Engineer: The target is an ASCH domain-containing protein from Methanothrix.

Target sequence: MPADQRMECAKTLSEHPLFPLLVRAALRARVSRMQPGEVFQFEGEEIYVEEDERSRSVVVQLVLSEERLIEMFRSAAGATGIPDARSSLGDILDLARDEIRRRYGIELVLRRGVARAEAVAYKIERWSWRDGPL

Starting binder: MDKFLIEHYAFPAQFVQNGKEVSLEEIEEKLKEATEFYKKSPEGTLNRKMAKYLIEDFNLMIKKKKEYLKEKAQ

Modelled complex:
Amino acid sequence: MPADQRMECAKTLSEHPLFPLLVRAALRARVSRMQPGEVFQFEGEEIYVEEDERSRSVVVQLVLSEERLIEMFRSAAGATGIPDARSSLGDILDLARDEIRRRYGIELVLRRGVARAEAVAYKIERWSWRDGPL
Amino acid sequence: MDKFLIEHYAFPAQFVQNGKEVSLEEIEEKLKEATEFYKKSPEGTLNRKMAKYLIEDFNLMIKKKKEYLKEKAQ
Repeated sequence: MPADQRMECAKTLSEHPLFPLLVRAALRARVSRMQPGEVFQFEGEEIYVEEDERSRSVVVQLVLSEERLIEMFRSAAGATGIPDARSSLGDILDLARDEIRRRYGIELVLRRGVARAEAVAYKIERWSWRDGPL
Repeated sequence: MDKFLIEHYAFPAQFVQNGKEVSLEEIEEKLKEATEFYKKSPEGTLNRKMAKYLIEDFNLMIKKKKEYLKEKAQ
């Protein structure tokens, strides 16, 4: 896939409404004080609540298959076939990652060959009496 | 999606990263802004739908903030 087309796909991906949906899910997990290991349905999406030990946070995650990711930017892929879009997927994700982080605080992570979108719901603090529901 | 919506959906995530409490007045201001955007958005558009969801989210935040402030004062 040409470099200018990869950039357009990354822009289309970064503007997808799924990312604001994940921010909304993070809000719900925060105000309900959801715990790691919980799974919930939100607006037709399956949301996983997990602990991020590195940042000491509870996060919400969406699991994003390659097929789902390609569909999210397919309109910008034009006449490019699915095999070519799949081969460029890593580069497209790399291009989109910083914009999605900048806009929403969402991290796109690759874990065991599976892409995940991750948003912080709340921070785990030993004495977080100051950390109210908001 | 309109830049207004992107910015207002990012608001909850930003205060968590900074570790600061969000004031009730600030949430109420965001709700007012979202309500005005909703009124301007044409029926049946994505902008209108997303603004409605944003209003619901800010109302939830206000409810929870009020509950917290009441408990803290006791």

Analyst: Every structure and binding outcome here is a prediction from modelled complexes, not a measurement.

Engineer: In the binder's first helix, Val16 rests against target Arg30. In its third, Met50 grazes target Pro20. With V16M and M50L, should we expect improvement?

Analyst: Yes, improvement is expected, and this becomes the working design. Met16 reaches target Ala26 and Leu27 as well as Arg30. Leu50 makes no steady contact, and binder Tyr53 loses touch with target Glu43. Methionine's longer, flexible chain plausibly covers more nonpolar surface, though the two replacements share the credit.

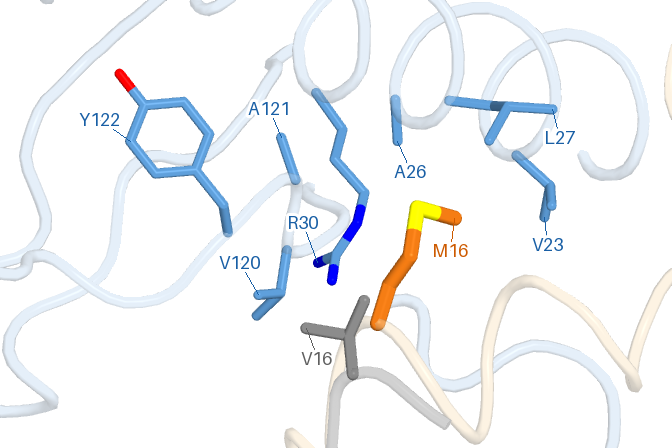
V16M near target Ala26, Leu27 and Arg30, with the old side chain gray, the new one orange and target residues blue. Dashes in these pictures mark polar contacts in a single prediction; the discussion ignores those that don't recur across predictions.

Engineer: Rate M16I, E21L and K65I. Met16 holds those contacts, loop residue Glu21 brushes target Leu134, and third-helix Lys65 lies against Leu134 and hydrogen-bonds to its backbone.

Analyst: Very harmful, most likely. No reliable binding arrangement emerges, so there are no new contacts to read. Isoleucine lacks both methionine's reach and lysine's hydrogen-bonding group, and either loss could matter.

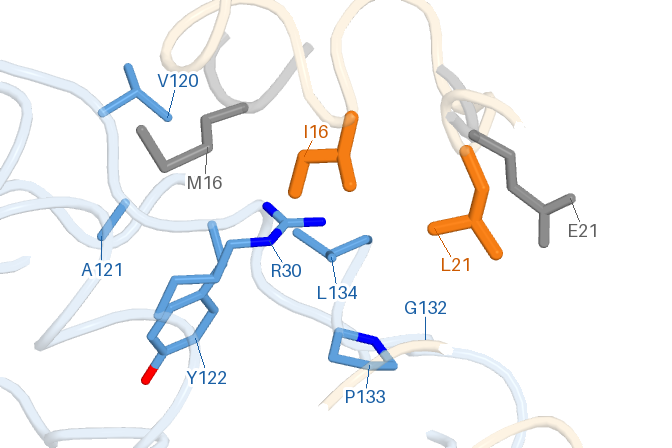
M16I and E21L, overlaid on the earlier pose, near target Arg30 and Leu134.

Engineer: Is the effect of Q17N, L60M and K64F positive, negative or null? First-helix Gln17 touches target Gly105. On the third helix, Leu60 meets target Arg28 and Val31, and Lys64 meets Val31.

Analyst: Strongly negative, by prediction, with the binder's placement uncertain. Asparagine may fall short of Gly105, or the reshaped side chains may sit poorly against Val31.

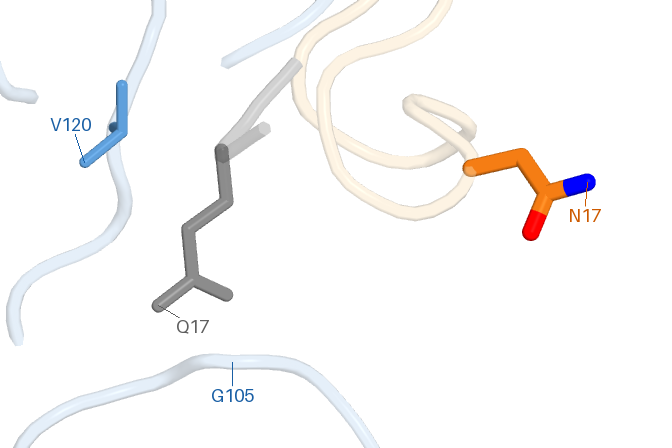
Q17N, overlaid on the earlier pose, beside target Gly105 and Val120.

Engineer: Are Y9K and F15Y likely to strengthen binding? On the first helix, Tyr9 contacts target Pro20, Arg24 and Tyr104, and Phe15 contacts target Arg30 and Leu134.

Analyst: No, they probably weaken it greatly, and no convincing complex forms. Lysine trades a broad ring for a positive charge near Arg24, while the hydroxyl on Tyr15 may lack a partner.

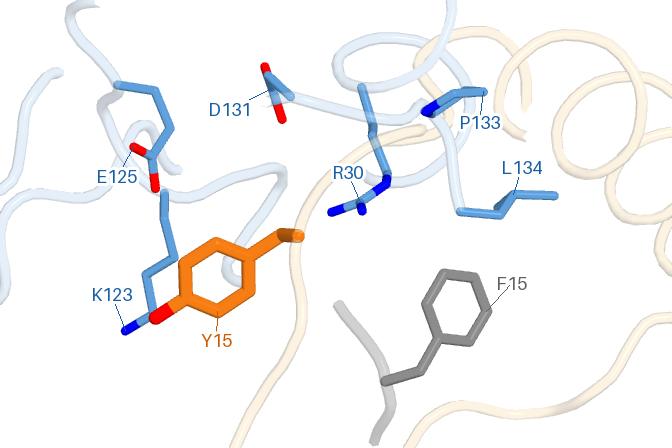
F15Y, overlaid on the earlier pose, near target Arg30 and Leu134.

Engineer: Should we expect a gain from Q17Y, I27W and Y53N? Gln17 meets target Gly105, the binder's second-helix Ile27 skims target Leu134, and third-helix Tyr53 leans on target Arg24.

Analyst: No, expect a steep decline, with no trustworthy fit. A tyrosine ring can lie along an arginine side chain, cover that asparagine probably cannot supply. The new rings could also crowd their surroundings.

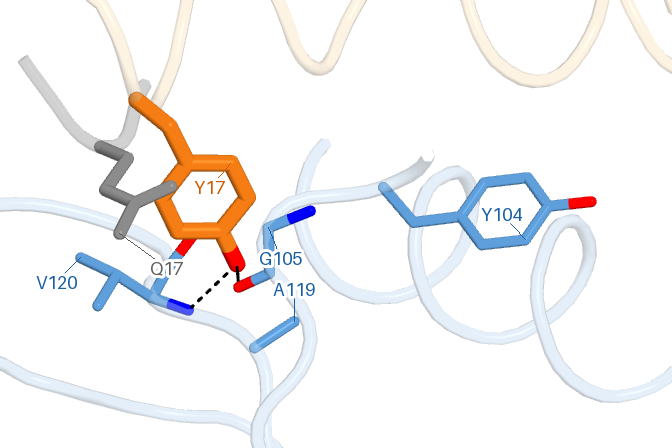
Q17Y beside target Tyr104, Gly105 and Val120.

Engineer: How do you rate Y53N with Y68T? Tyr53 covers target Arg24, and Tyr68, late in the third helix, lies on target Gly132 and Pro133.

Analyst: Most likely very harmful, leaving the docking unresolved. Aromatic rings sit well against proline and glycine, and these small polar replacements presumably give up too much surface.

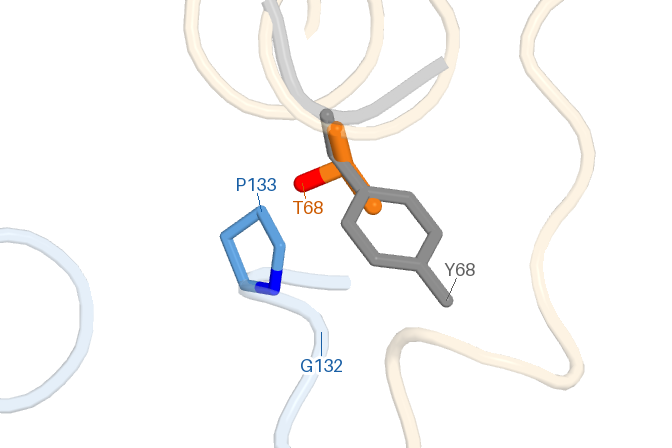
Y68T, overlaid on the earlier pose, by target Gly132 and Pro133.

Engineer: Binder Leu60 and Lys64 both touch target Val31, with Leu60 also on Arg28. Is L60M plus K64N positive, negative or null for affinity?

Analyst: The prediction is sharply negative, without a dependable pose. Asparagine lacks the long carbon stem that lysine can lay on valine. L60M also appeared in an earlier decline, but with partners, so its own cost is unknown.

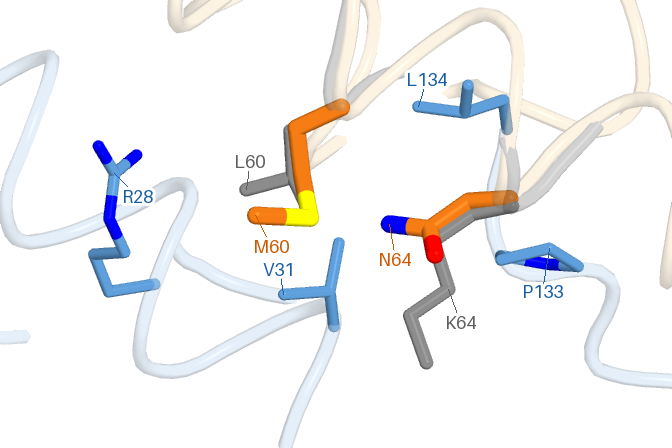
L60M and K64N, overlaid on the earlier pose, near target Arg28 and Val31.

Engineer: Would Y53E and K65E likely tighten binding? Tyr53 sits on target Arg24, and Lys65 hydrogen-bonds to target Leu134's backbone.

Analyst: No, they probably loosen it considerably, and the binder finds no clear seat. Glu53 might pair with Arg24, but it loses the ring and brings negative charge near target Glu43. Glu65 cannot donate lysine's hydrogen bond.

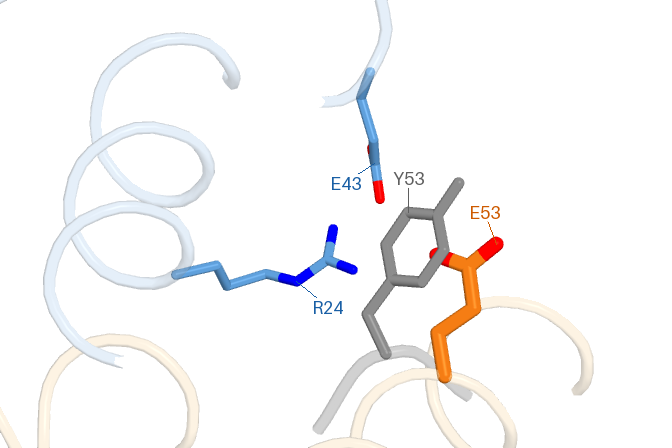
Y53E near target Arg24 and Glu43.

Engineer: If we introduce L50H and K65G, should the binder improve? Leu50 has no lasting target contact, while Lys65 engages target Leu134.

Analyst: No, expect a large drop, with no settled arrangement. Glycine removes the side chain and tends to destabilize helices. Every Lys65 replacement so far removes its amine, which suggests a role for that group, though His50 could also contribute.

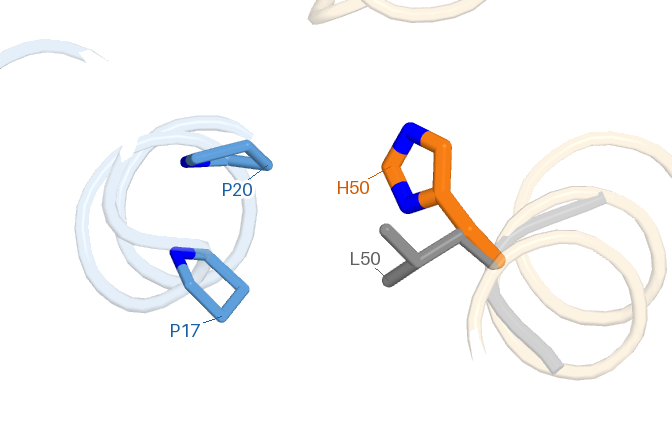
L50H, overlaid on the earlier pose, near target Pro17 and Pro20.

Engineer: Rate Y53D, D57Q and L60D, all on the third helix. Tyr53 meets target Arg24, and Leu60 meets Arg28 and Val31. Binder Asp57 forms salt bridges with both arginines and touches target Leu27.

Analyst: Severely harmful, most likely, with no credible complex. Extra negative charge near arginines sounds attractive, but neutral glutamine gives up the existing salt bridges, and the aspartates replace nonpolar surface. Where the charge sits probably matters more than its total.

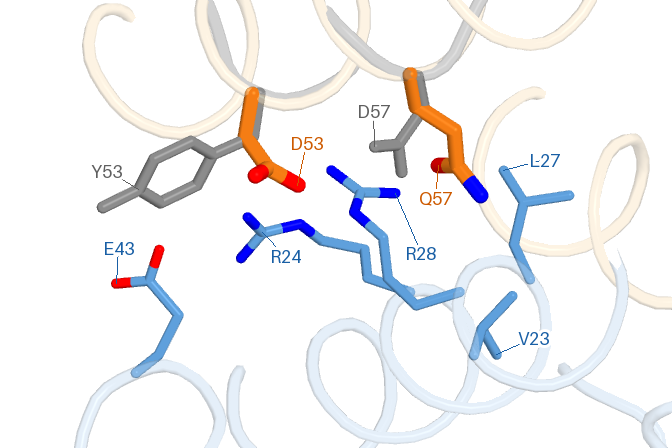
D57Q and Y53D, overlaid on the earlier pose, near target Arg24, Leu27 and Arg28.

Engineer: Positive, negative or null for M16I with Q17F? Met16 spans target Ala26, Leu27 and Arg30, and Gln17 adjoins target Gly105.

Analyst: Heavily negative in the modelling, and the binding position is unclear. Both new residues are hydrophobic, so greasiness alone seems insufficient. Isoleucine branches close to the backbone, and phenylalanine lacks glutamine's slender shape and polar tip.

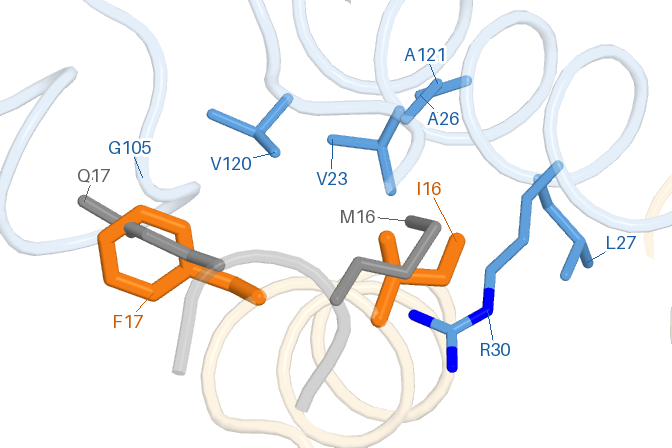
M16I and Q17F near target Ala26, Leu27, Arg30 and Gly105.

Engineer: Are M16R, E21D and I27M likely to help binding? Met16 nestles by target Ala26, Leu27 and Arg30, while binder Glu21 and Ile27 only skirt target Leu134.

Analyst: No, they probably hurt it badly, and no firm placement results. Arginine has length, but would put positive charge on a largely nonpolar patch beside Arg30. The other replacements' slight original contacts explain little.

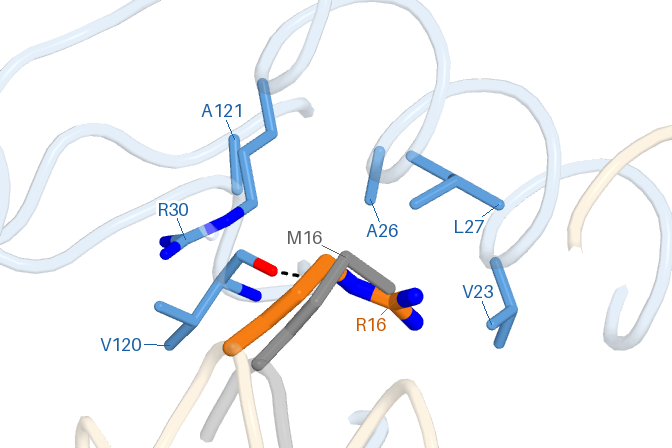
M16R near target Ala26, Leu27 and Arg30.

Engineer: Should we expect improvement from M16I and Y53Q? These alter the contacts with target Ala26, Leu27 and Arg30, and with target Arg24, respectively.

Analyst: No, expect a major decline, with the fit undetermined. Shortening one side chain and removing the other's ring may loosen both helices' hold on the same target helix.

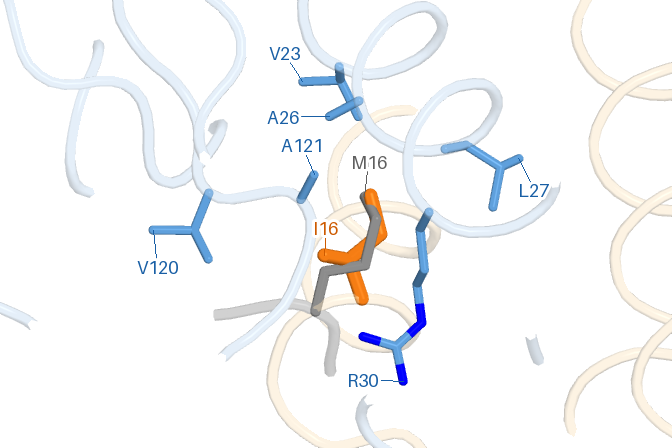
M16I near target Val23, Ala26, Leu27 and Arg30.

Engineer: What is your rating for F15Y and D57E? Phe15 touches target Arg30 and Leu134, and Asp57 bridges target Arg24 and Arg28 beside Leu27.

Analyst: Very harmful, most likely, with no reliable docking. Both replacements are conservative, yet glutamate's extra carbon could misplace the charge, or tyrosine's hydroxyl could crowd its site. Neither is isolated.

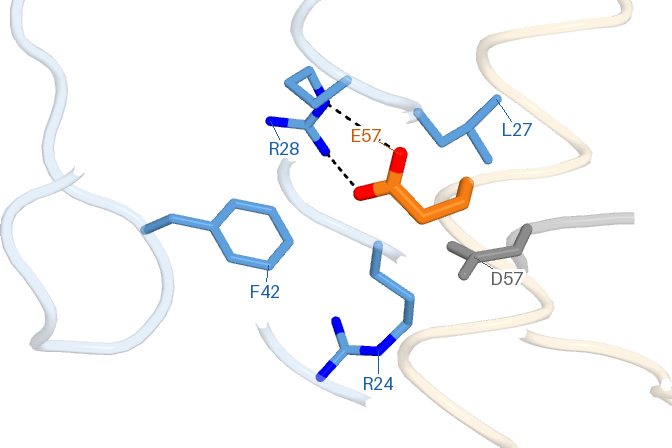
D57E near target Arg24, Leu27 and Arg28.

Engineer: Is M16N with Y53P positive, negative or null? Again, the old side chains contact target Ala26, Leu27 and Arg30, and target Arg24.

Analyst: Predicted to be deeply negative, with no persuasive complex. Asparagine is short and polar for that patch. Proline removes the ring, like every Tyr53 replacement so far, and may also kink the helix.

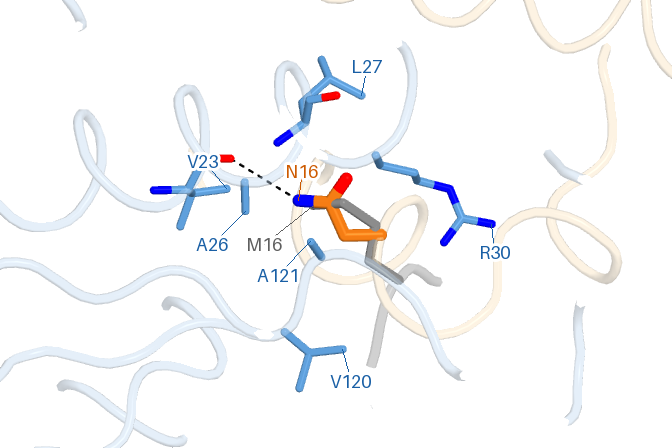
M16N near target Ala26, Leu27 and Arg30.

Engineer: Are H8N, P12L and K63E likely to strengthen binding? First-helix His8 and third-helix Lys63 have no steady target contacts, and binder Pro12 just grazes target Val23.

Analyst: Yes, likely by a wide margin, and all three join the working design. Leu12 settles against Val23, and binder Leu60 gains contact with target Leu27. Leucine plausibly adds hydrophobic contact and makes a more regular helix than proline. Asn8 and Glu63 still make no steady contact, but indirect effects are possible, so P12L cannot take sole credit.

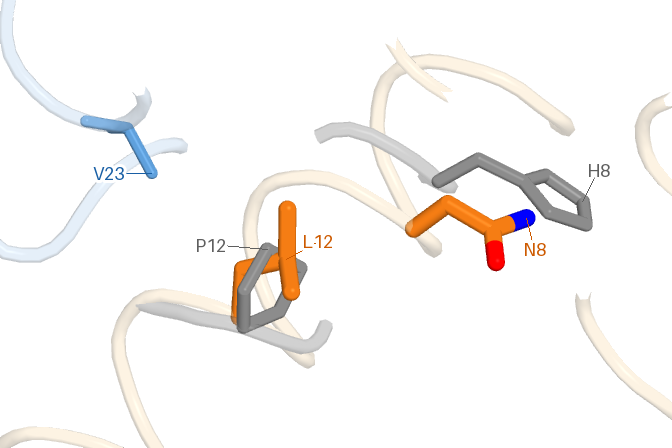
P12L and H8N, shown with target Val23.

Engineer: Which design comes out best overall?

Analyst: That one, carrying H8N, P12L, V16M, M50L and K63E. Its modelled interface is confident, and its predicted binding is far better than the starting binder's.

Final sequence: MDKFLIENYAFLAQFMQNGKEVSLEEIEEKLKEATEFYKKSPEGTLNRKLAKYLIEDFNLMIEKKKEYLKEKAQ

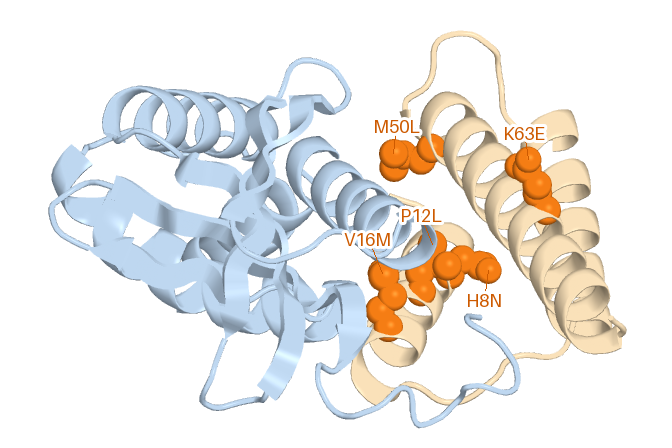
The final complex, with the target pale blue, the binder pale orange and side chains that differ from the start as orange spheres.

Engineer: What does this target want from a binder?

Analyst: The predictions favor nonpolar cover along the target helix from Pro20 to Val31. The binder's first helix supplies aromatic Tyr9 and Phe15, leucine at 12 against target Val23, and long, uncharged Met16, which in the final model also reaches target Val23 and Ala121. Polar Gln17 there hydrogen-bonds to target Gly105's backbone.

On the third helix, they favor Tyr53's ring on target Arg24, and short, acidic Asp57 pairing with target Arg24 and Arg28, helped at Arg24 by binder Glu56. Binder Leu60, Met61 and Lys64 cover target Leu27 and Val31. Lys65 and Tyr68 hold the target's tail around Pro133 and Leu134, although Lys65's hydrogen bond is absent from the final model.

The predictions disfavor stripping those rings, putting short or charged residues at binder position 16, and disturbing Asp57 or Lys65. Since replacements always come in groups, each single-position preference is an inference. Both predicted gains include a larger hydrophobic side chain where a small one already faces the target, with the main contacts left in place.